Design review: a three-helix minibinder against butyrate kinase

The target is butyrate kinase from Clostridia, an enzyme that transfers phosphate between butyryl phosphate and ADP; the chain used here may be only one domain of it. The binder is an 80-residue helical minibinder. Every structure and every outcome below was computed, not measured, so whether any of these designs binds is unknown.

Target sequence: MKILVMNCGSSSLKYQLLDMENNKVLAKGLAERIGISDSLLTHQAEGKEKVKIQRDMKITEAIQLVWKFSG

Starting design: MSLRERVRRASDDLEYLLSQYYKNPSDHRYYRREVRRMIRRFRRLLREARRQGRRQLQLMARSLINAAQAVLREVEEEMQ

Co-folded model of the target and the binder:
Amino acid sequence: MKILVMNCGSSSLKYQLLDMENNKVLAKGLAERIGISDSLLTHQAEGKEKVKIQRDMKITEAIQLVWKFSG
Amino acid sequence: MSLRERVRRASDDLEYLLSQYYKNPSDHRYYRREVRRMIRRFRRLLREARRQGRRQLQLMARSLINAAQAVLREVEEEMQ
Repeated sequence: MKILVMNCGSSSLKYQLLDMENNKVLAKGLAERIGISDSLLTHQAEGKEKVKIQRDMKITEAIQLVWKFSG
Repeated sequence: MSLRERVRRASDDLEYLLSQYYKNPSDHRYYRREVRRMIRRFRRLLREARRQGRRQLQLMARSLINAAQAVLREVEEEMQ
């Protein structure tokens, strides 16, 4: 079973997509300065290039991006 | 429906709610109510997962609660 674990702070969102059957991290990421100018979301899936999205974003937008990358 | 399926559907429902949120920003009171309702639902799922000793489902439910609480905070800030 794959589990998306998110930890939302006041201006940050840290997450991991976990494969609990194999004890592997399939993807992870961090969104910073959420709700402030120049927010940055960095996402890395196992074996893939790091993806960076830099733009002003609110927490709901950051969460939606995380689901898109984890889907 | 199994507890696993109920937790996954809960996650899908929150995702769907967020996808609709930015289409109608004037409906903040509606979204606040719906997010609050989802948090109550997720807390019930967490209690069930704890009762059944289902640690992975507990982790999923806790994550959903944390995300929904962050969404609620944002909605309430936009209403002020």

The starting design laid its first and third helices across two features of the target: the strand running from Lys2 to Cys8, and the helix that includes Ile59 to Trp67. On the binder's helix 1, Arg4 sat against target Met1, Leu14 and Glu15 against target Trp67, and Leu18 among target Thr60, Ile63, Gln64 and Trp67. Tyr22 contacted target Thr60 and hydrogen-bonded to it. On helix 3, Gln56, Leu57, Leu59 and Met60 covered the start of the strand. Ser63 and Asn66 hydrogen-bonded to its backbone further along, and Ala70 touched target Cys8. Near the end of that helix, Glu74 hydrogen-bonded to the backbone of target Ile59 and Thr60 and to the Thr60 side chain, while Glu78 formed a salt bridge with target Lys58.

The first step made one substitution on helix 1, Leu14 to Tyr. It was predicted to diminish binding strongly, so the starting design remained the running best. Leu14 had packed against target Trp67, and Tyr14 still did, but neighboring Leu18 lost its contact with target Gln64. Perhaps the bulkier, more polar ring fitted less well in a spot that leucine had filled.

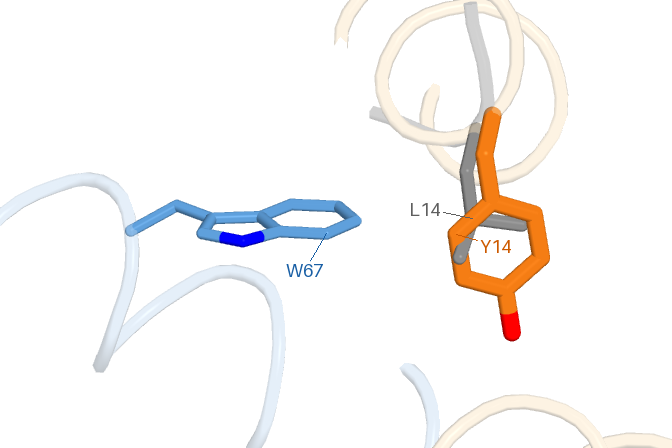
Leu14 to Tyr beside target Trp67, with the old side chain in gray, the new one in orange and the target's residues in blue. Throughout, dashed lines are the polar contacts of just the one model drawn; a bond that most other predictions lack is treated as absent in the text.

The next step paired two helix 3 substitutions, Leu57 to Phe and Glu74 to Asp. Together they were predicted to weaken binding by a large margin, and the starting design was kept. Phe57 still met target Met1, as Leu57 had. Asp74 touched target Ile59 and Thr60 but lost all of Glu74's hydrogen bonds and its contact with target Lys58. Aspartate carries the same charge on a shorter side chain, which may explain the lost reach, though the pair leaves the blame unassigned.

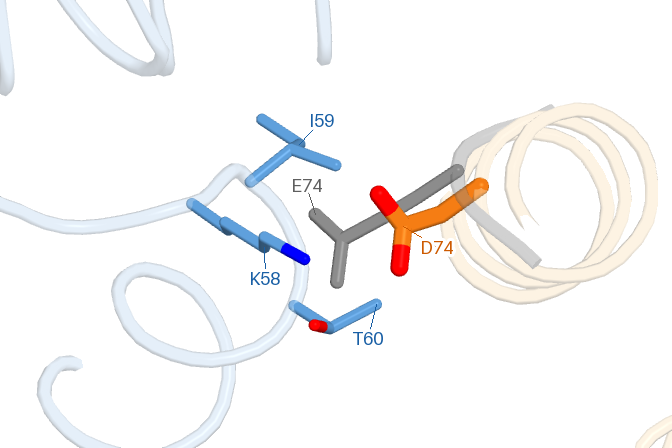
Glu74 to Asp, with target Lys58, Ile59 and Thr60.

Two more helix 3 substitutions followed, Gln56 to Lys and Asn66 to Met. The prediction was again a large drop in binding, and the running best did not change. Gln56 had packed on target Met1, Ile3 and Met20; Lys56 kept only Met20 of these, adding hydrogen bonds around Met20 and Asn23. Asn66 had hydrogen-bonded to the backbone of target Cys8, and Met66 did not. Methionine's side chain is poorly suited to replacing that bond, but the two changes were not tested apart.

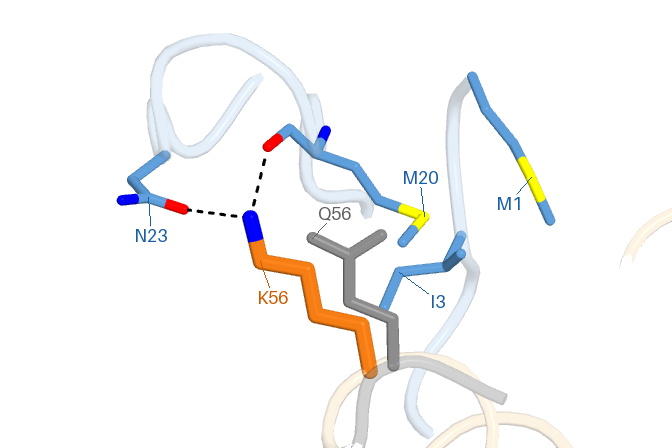
Gln56 to Lys, with target Met1, Ile3, Met20 and Asn23.

Glu15 to Val on helix 1 and Ala67 to Ser on helix 3 came next. This pair was also predicted to diminish binding strongly, and the starting design stayed in place. Glu15 had rested against target Trp67, while Ala67 had only grazed target Met6, Cys8 and Ile63. With both changed, the model could not place the binder reliably, so there are no new contacts to interpret and the cause remains open.

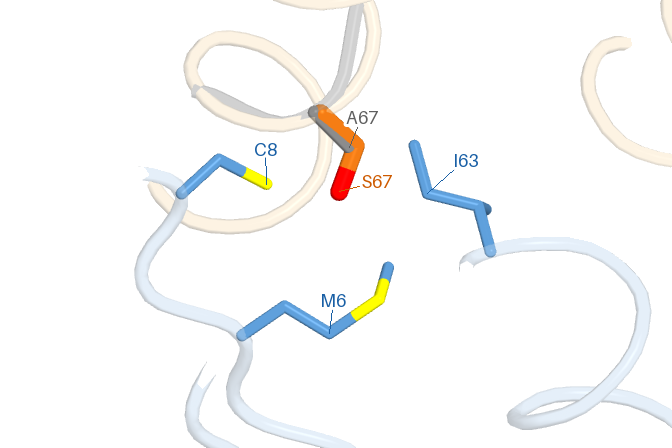
Ala67 to Ser laid onto the earlier design's pose, near target Met6, Cys8 and Ile63.

The following step changed helix 1 twice, Arg8 to Phe and Glu15 to Lys. The pair was predicted to boost binding, and it became the running best. Arg8 had made only slight contact with target Lys2, whereas Phe8 packed on target Met1. Lys15 kept the contact with target Trp67 that Glu15 had made. Trading a charged side chain for a greasy aromatic one beside a methionine plausibly helped, but Lys15 may have contributed too.

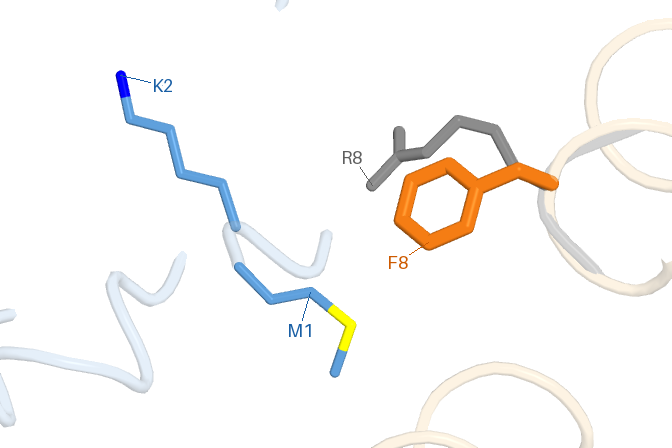
Arg8 to Phe, with target Met1 and Lys2.

Position 8 was then changed alone, Phe8 to Ile. Binding was predicted to diminish plainly, and Phe8 was retained. Phe8 had packed on target Met1; Ile8 had no steady contact with the target, although the binder's Met60 moved onto Met1. Isoleucine is also greasy but smaller and not aromatic, so size and the flat ring probably both matter here.

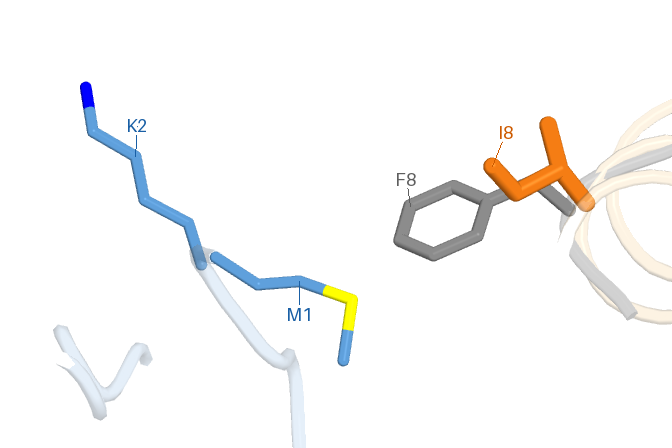
Phe8 to Ile, with target Met1 and Lys2.

Near the end of helix 3, Glu74 to Lys and Glu78 to Ile were made together. The predicted loss of binding was large, and neither was carried forward. Glu74 had packed on target Lys58 and Ile59 and hydrogen-bonded to Ile59 and Thr60, while Glu78 had held a salt bridge with Lys58. The variant had no dependable modelled placement. Together the changes put a positive charge near target Lys58 and removed a negative one, a likely source of repulsion, though their shares cannot be separated.

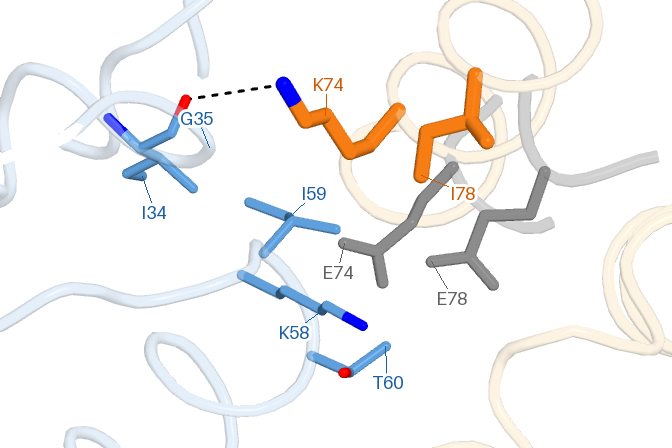
Glu74 to Lys and Glu78 to Ile, near target Lys58, Ile59 and Thr60.

Another pair put phenylalanine at two positions, Tyr22 to Phe on helix 1 and Glu78 to Phe on helix 3. It was predicted to diminish binding, by a plain rather than a large amount, and the running best stood. Phe22 kept Tyr22's contacts with target Glu61 and Gln64 and added Thr60. Phe78 still lay against target Lys58 but could not form the salt bridge Glu78 had made. That lost charge pairing is a reasonable suspect, not a proven one.

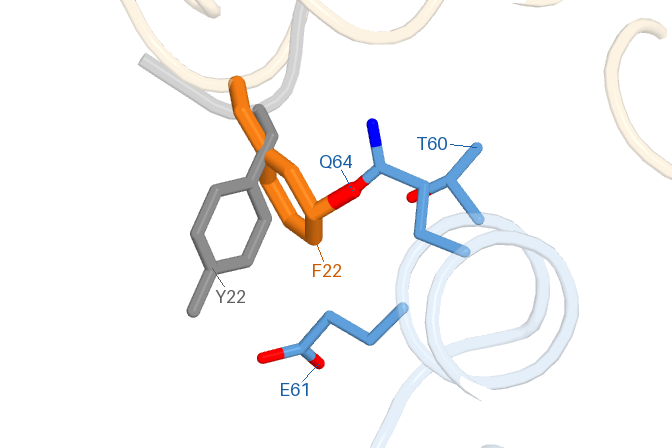
Tyr22 to Phe, with target Thr60, Glu61 and Gln64.

A single substitution on helix 3 followed, Met60 to Leu. It was predicted to boost binding, and Leu60 joined the running best. Met60 had packed on target Ile3, and Leu60 did the same, so the listed contacts do not explain the gain. Leucine's less flexible side chain may simply be easier to hold in place.

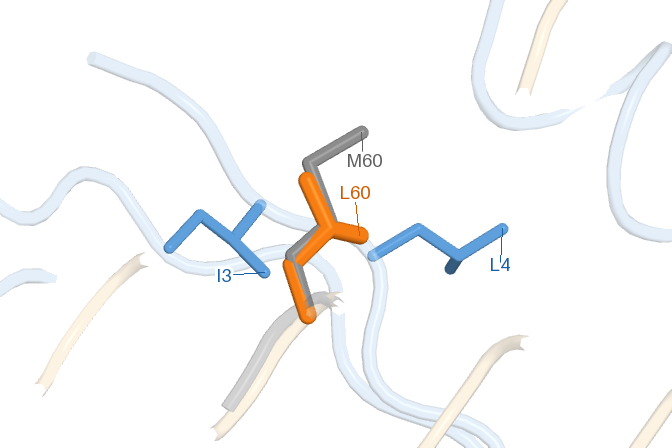
Met60 to Leu, with target Ile3 and Leu4.

Three residues along the same helix, the change was Ser63 to Lys. This one substitution was predicted to diminish binding strongly, and Ser63 stayed. Ser63 had hydrogen-bonded to the backbone of target Leu4 and Met6 and packed on Val5. With Lys63 the model gave no trustworthy placement. A long, charged side chain probably cannot fit where a small serine had sat close to the strand.

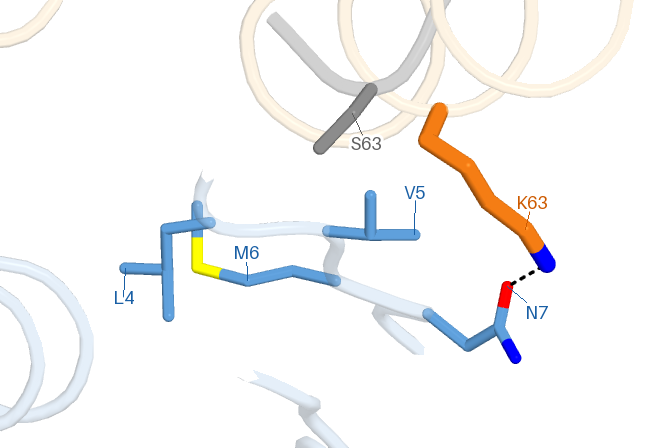
Ser63 to Lys, with target Leu4, Val5, Met6 and Asn7.

Leu57 to Phe was then tried again on helix 3, this time with Glu74 to Met. Binding was predicted to fall by a large margin, and the running best was unchanged. Leu57 had packed on target Met1, and Glu74 had held its contacts and hydrogen bonds at Lys58, Ile59 and Thr60; the variant had no reliable modelled pose. Methionine carries no charge to offer Lys58 and is a poor substitute for glutamate's hydrogen bonding, but Phe57 came along as before, so the cause is shared.

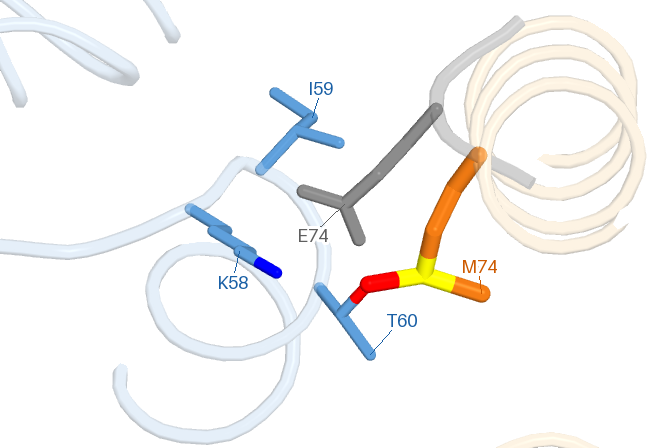
Glu74 to Met, with target Lys58, Ile59 and Thr60.

The next step joined Leu14 to Trp on helix 1 with Leu60 to Arg on helix 3. It was predicted to diminish binding strongly, and both leucines were kept. Trp14 still packed on target Trp67, but Arg60 made only marginal contact with target Ile3, where Leu60 had packed. Elsewhere, Phe8 lost target Met1. A charged side chain beside isoleucine is a likely handicap, though Trp14 may have added to the harm.

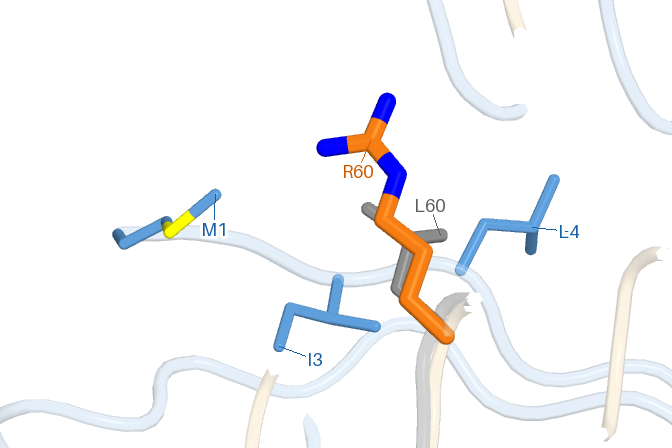
Leu60 to Arg, with target Met1, Ile3 and Leu4.

Position 60 was next changed by itself, Leu60 to Ala. The result was another large predicted loss of binding, and Leu60 remained. Ala60 still touched target Ile3, as Leu60 had, while the binder's Gln56 lost its contact with target Met1. Alanine is greasy but small, so it probably covered too little of the isoleucine.

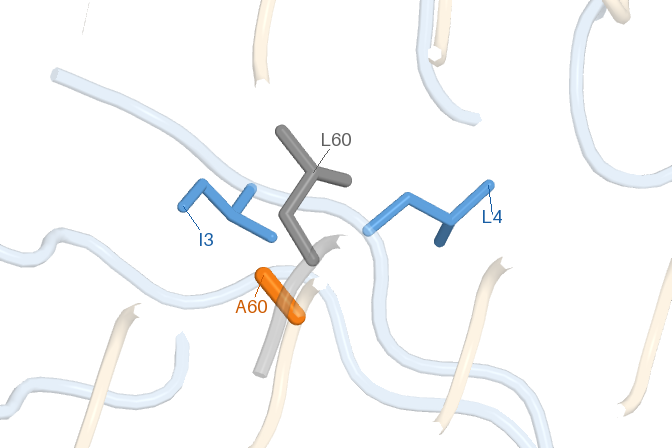
Leu60 to Ala, with target Ile3 and Leu4.

Two helix 1 substitutions came together after that, Ser11 to Glu and Tyr22 to Ile. They were predicted to boost binding, and both were carried forward. Ser11 had made no steady contact, and Glu11 only skimmed target Trp67. Tyr22 had packed on target Thr60 and Glu61; Ile22 kept both and added Gln64. Leu18 regained packing on target Ile63 and Gln64 but lost its backbone hydrogen bond to Gln64. A compact, greasy residue at 22 may suit this surface, although Glu11 could share the credit.

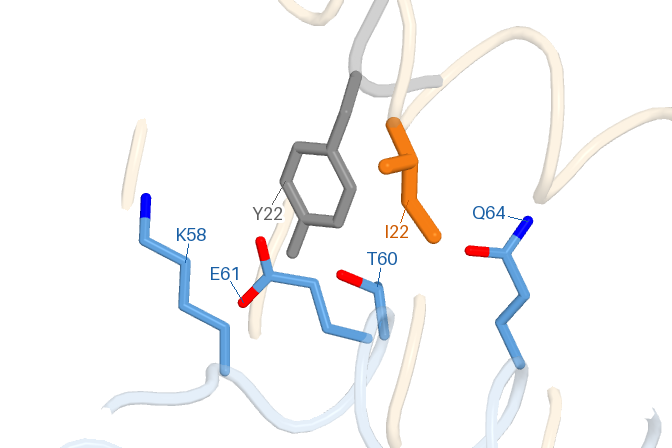
Tyr22 to Ile, with target Lys58, Thr60, Glu61 and Gln64.

Leu18 to Lys on helix 1 was paired with Ala70 to Asp on helix 3. This step was predicted to diminish binding strongly, and it was not kept. Leu18 had packed among target Thr60, Ile63, Gln64 and Trp67, and Ala70 against target Cys8. The variant lacked a dependable modelled pose. Both changes placed charge where uncharged side chains had packed, which is probably costly, but neither was tested alone.

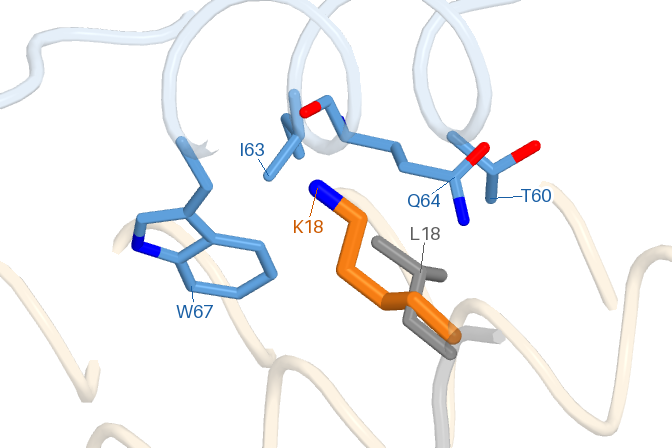
Leu18 to Lys laid onto the earlier design's pose, with target Thr60, Ile63, Gln64 and Trp67.

The last step was Asn66 to Phe on helix 3. Its predicted effect was to diminish binding plainly, leaving the running best as it was. Asn66 had hydrogen-bonded to the backbone of target Cys8; Phe66 packed on target Asn7 instead and lost that bond. Leu57 and Leu59 also lost contacts, with target Met1 and Val5. Phenylalanine's side chain cannot hydrogen-bond as asparagine's does, which probably accounts for part of the loss.

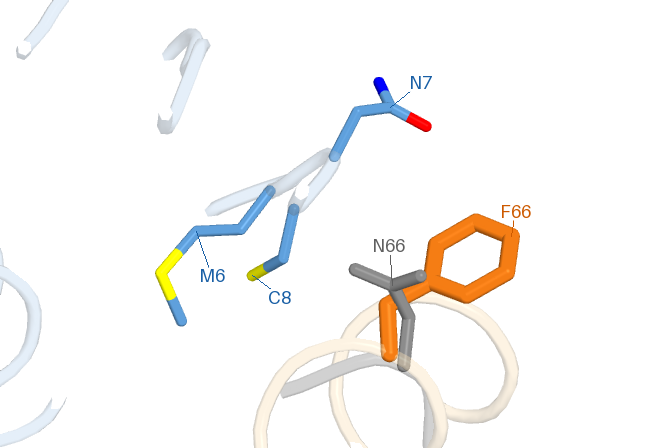
Asn66 to Phe, with target Met6, Asn7 and Cys8.

The overall best was therefore the design carrying Phe8, Glu11, Lys15, Ile22 and Leu60, predicted to bind far better than the starting design, with a confidently modelled interface.

Final design: MSLRERVFRAEDDLKYLLSQYIKNPSDHRYYRREVRRMIRRFRRLLREARRQGRRQLQLLARSLINAAQAVLREVEEEMQ

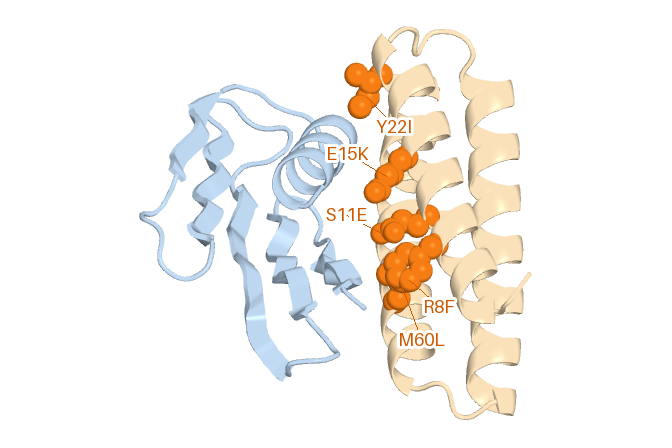
The whole final complex, target in pale blue and binder in pale orange, with the side chains that differ from the starting design as orange spheres.

For this target, the predictions favor a binder that covers the early strand with greasy side chains and keeps polar ones where they meet its backbone. Position 60 is the clearest case: leucine was favored over methionine and alanine against target Ile3, and arginine also fared badly, though alongside Trp14. Position 8 favors phenylalanine over isoleucine beside target Met1. Position 63 wants a small serine, not lysine, and position 66 wants asparagine, since phenylalanine alone was predicted to cost binding.

On the target's helix, leucine at 14 was favored over tyrosine beside Trp67, and leucine at 18 looks best left greasy. Isoleucine at 22 and lysine at 15 appeared in improved designs, but each arrived with a partner, so their own value is unsettled. Near target Lys58, the predictions favor keeping glutamate at 74 and 78: every step that replaced either was predicted to bind less well, though always in company with another change. What to avoid, on this evidence, is charge in the greasy contacts, bulk at Ser63, and the loss of side chains that hydrogen-bond to the target's backbone.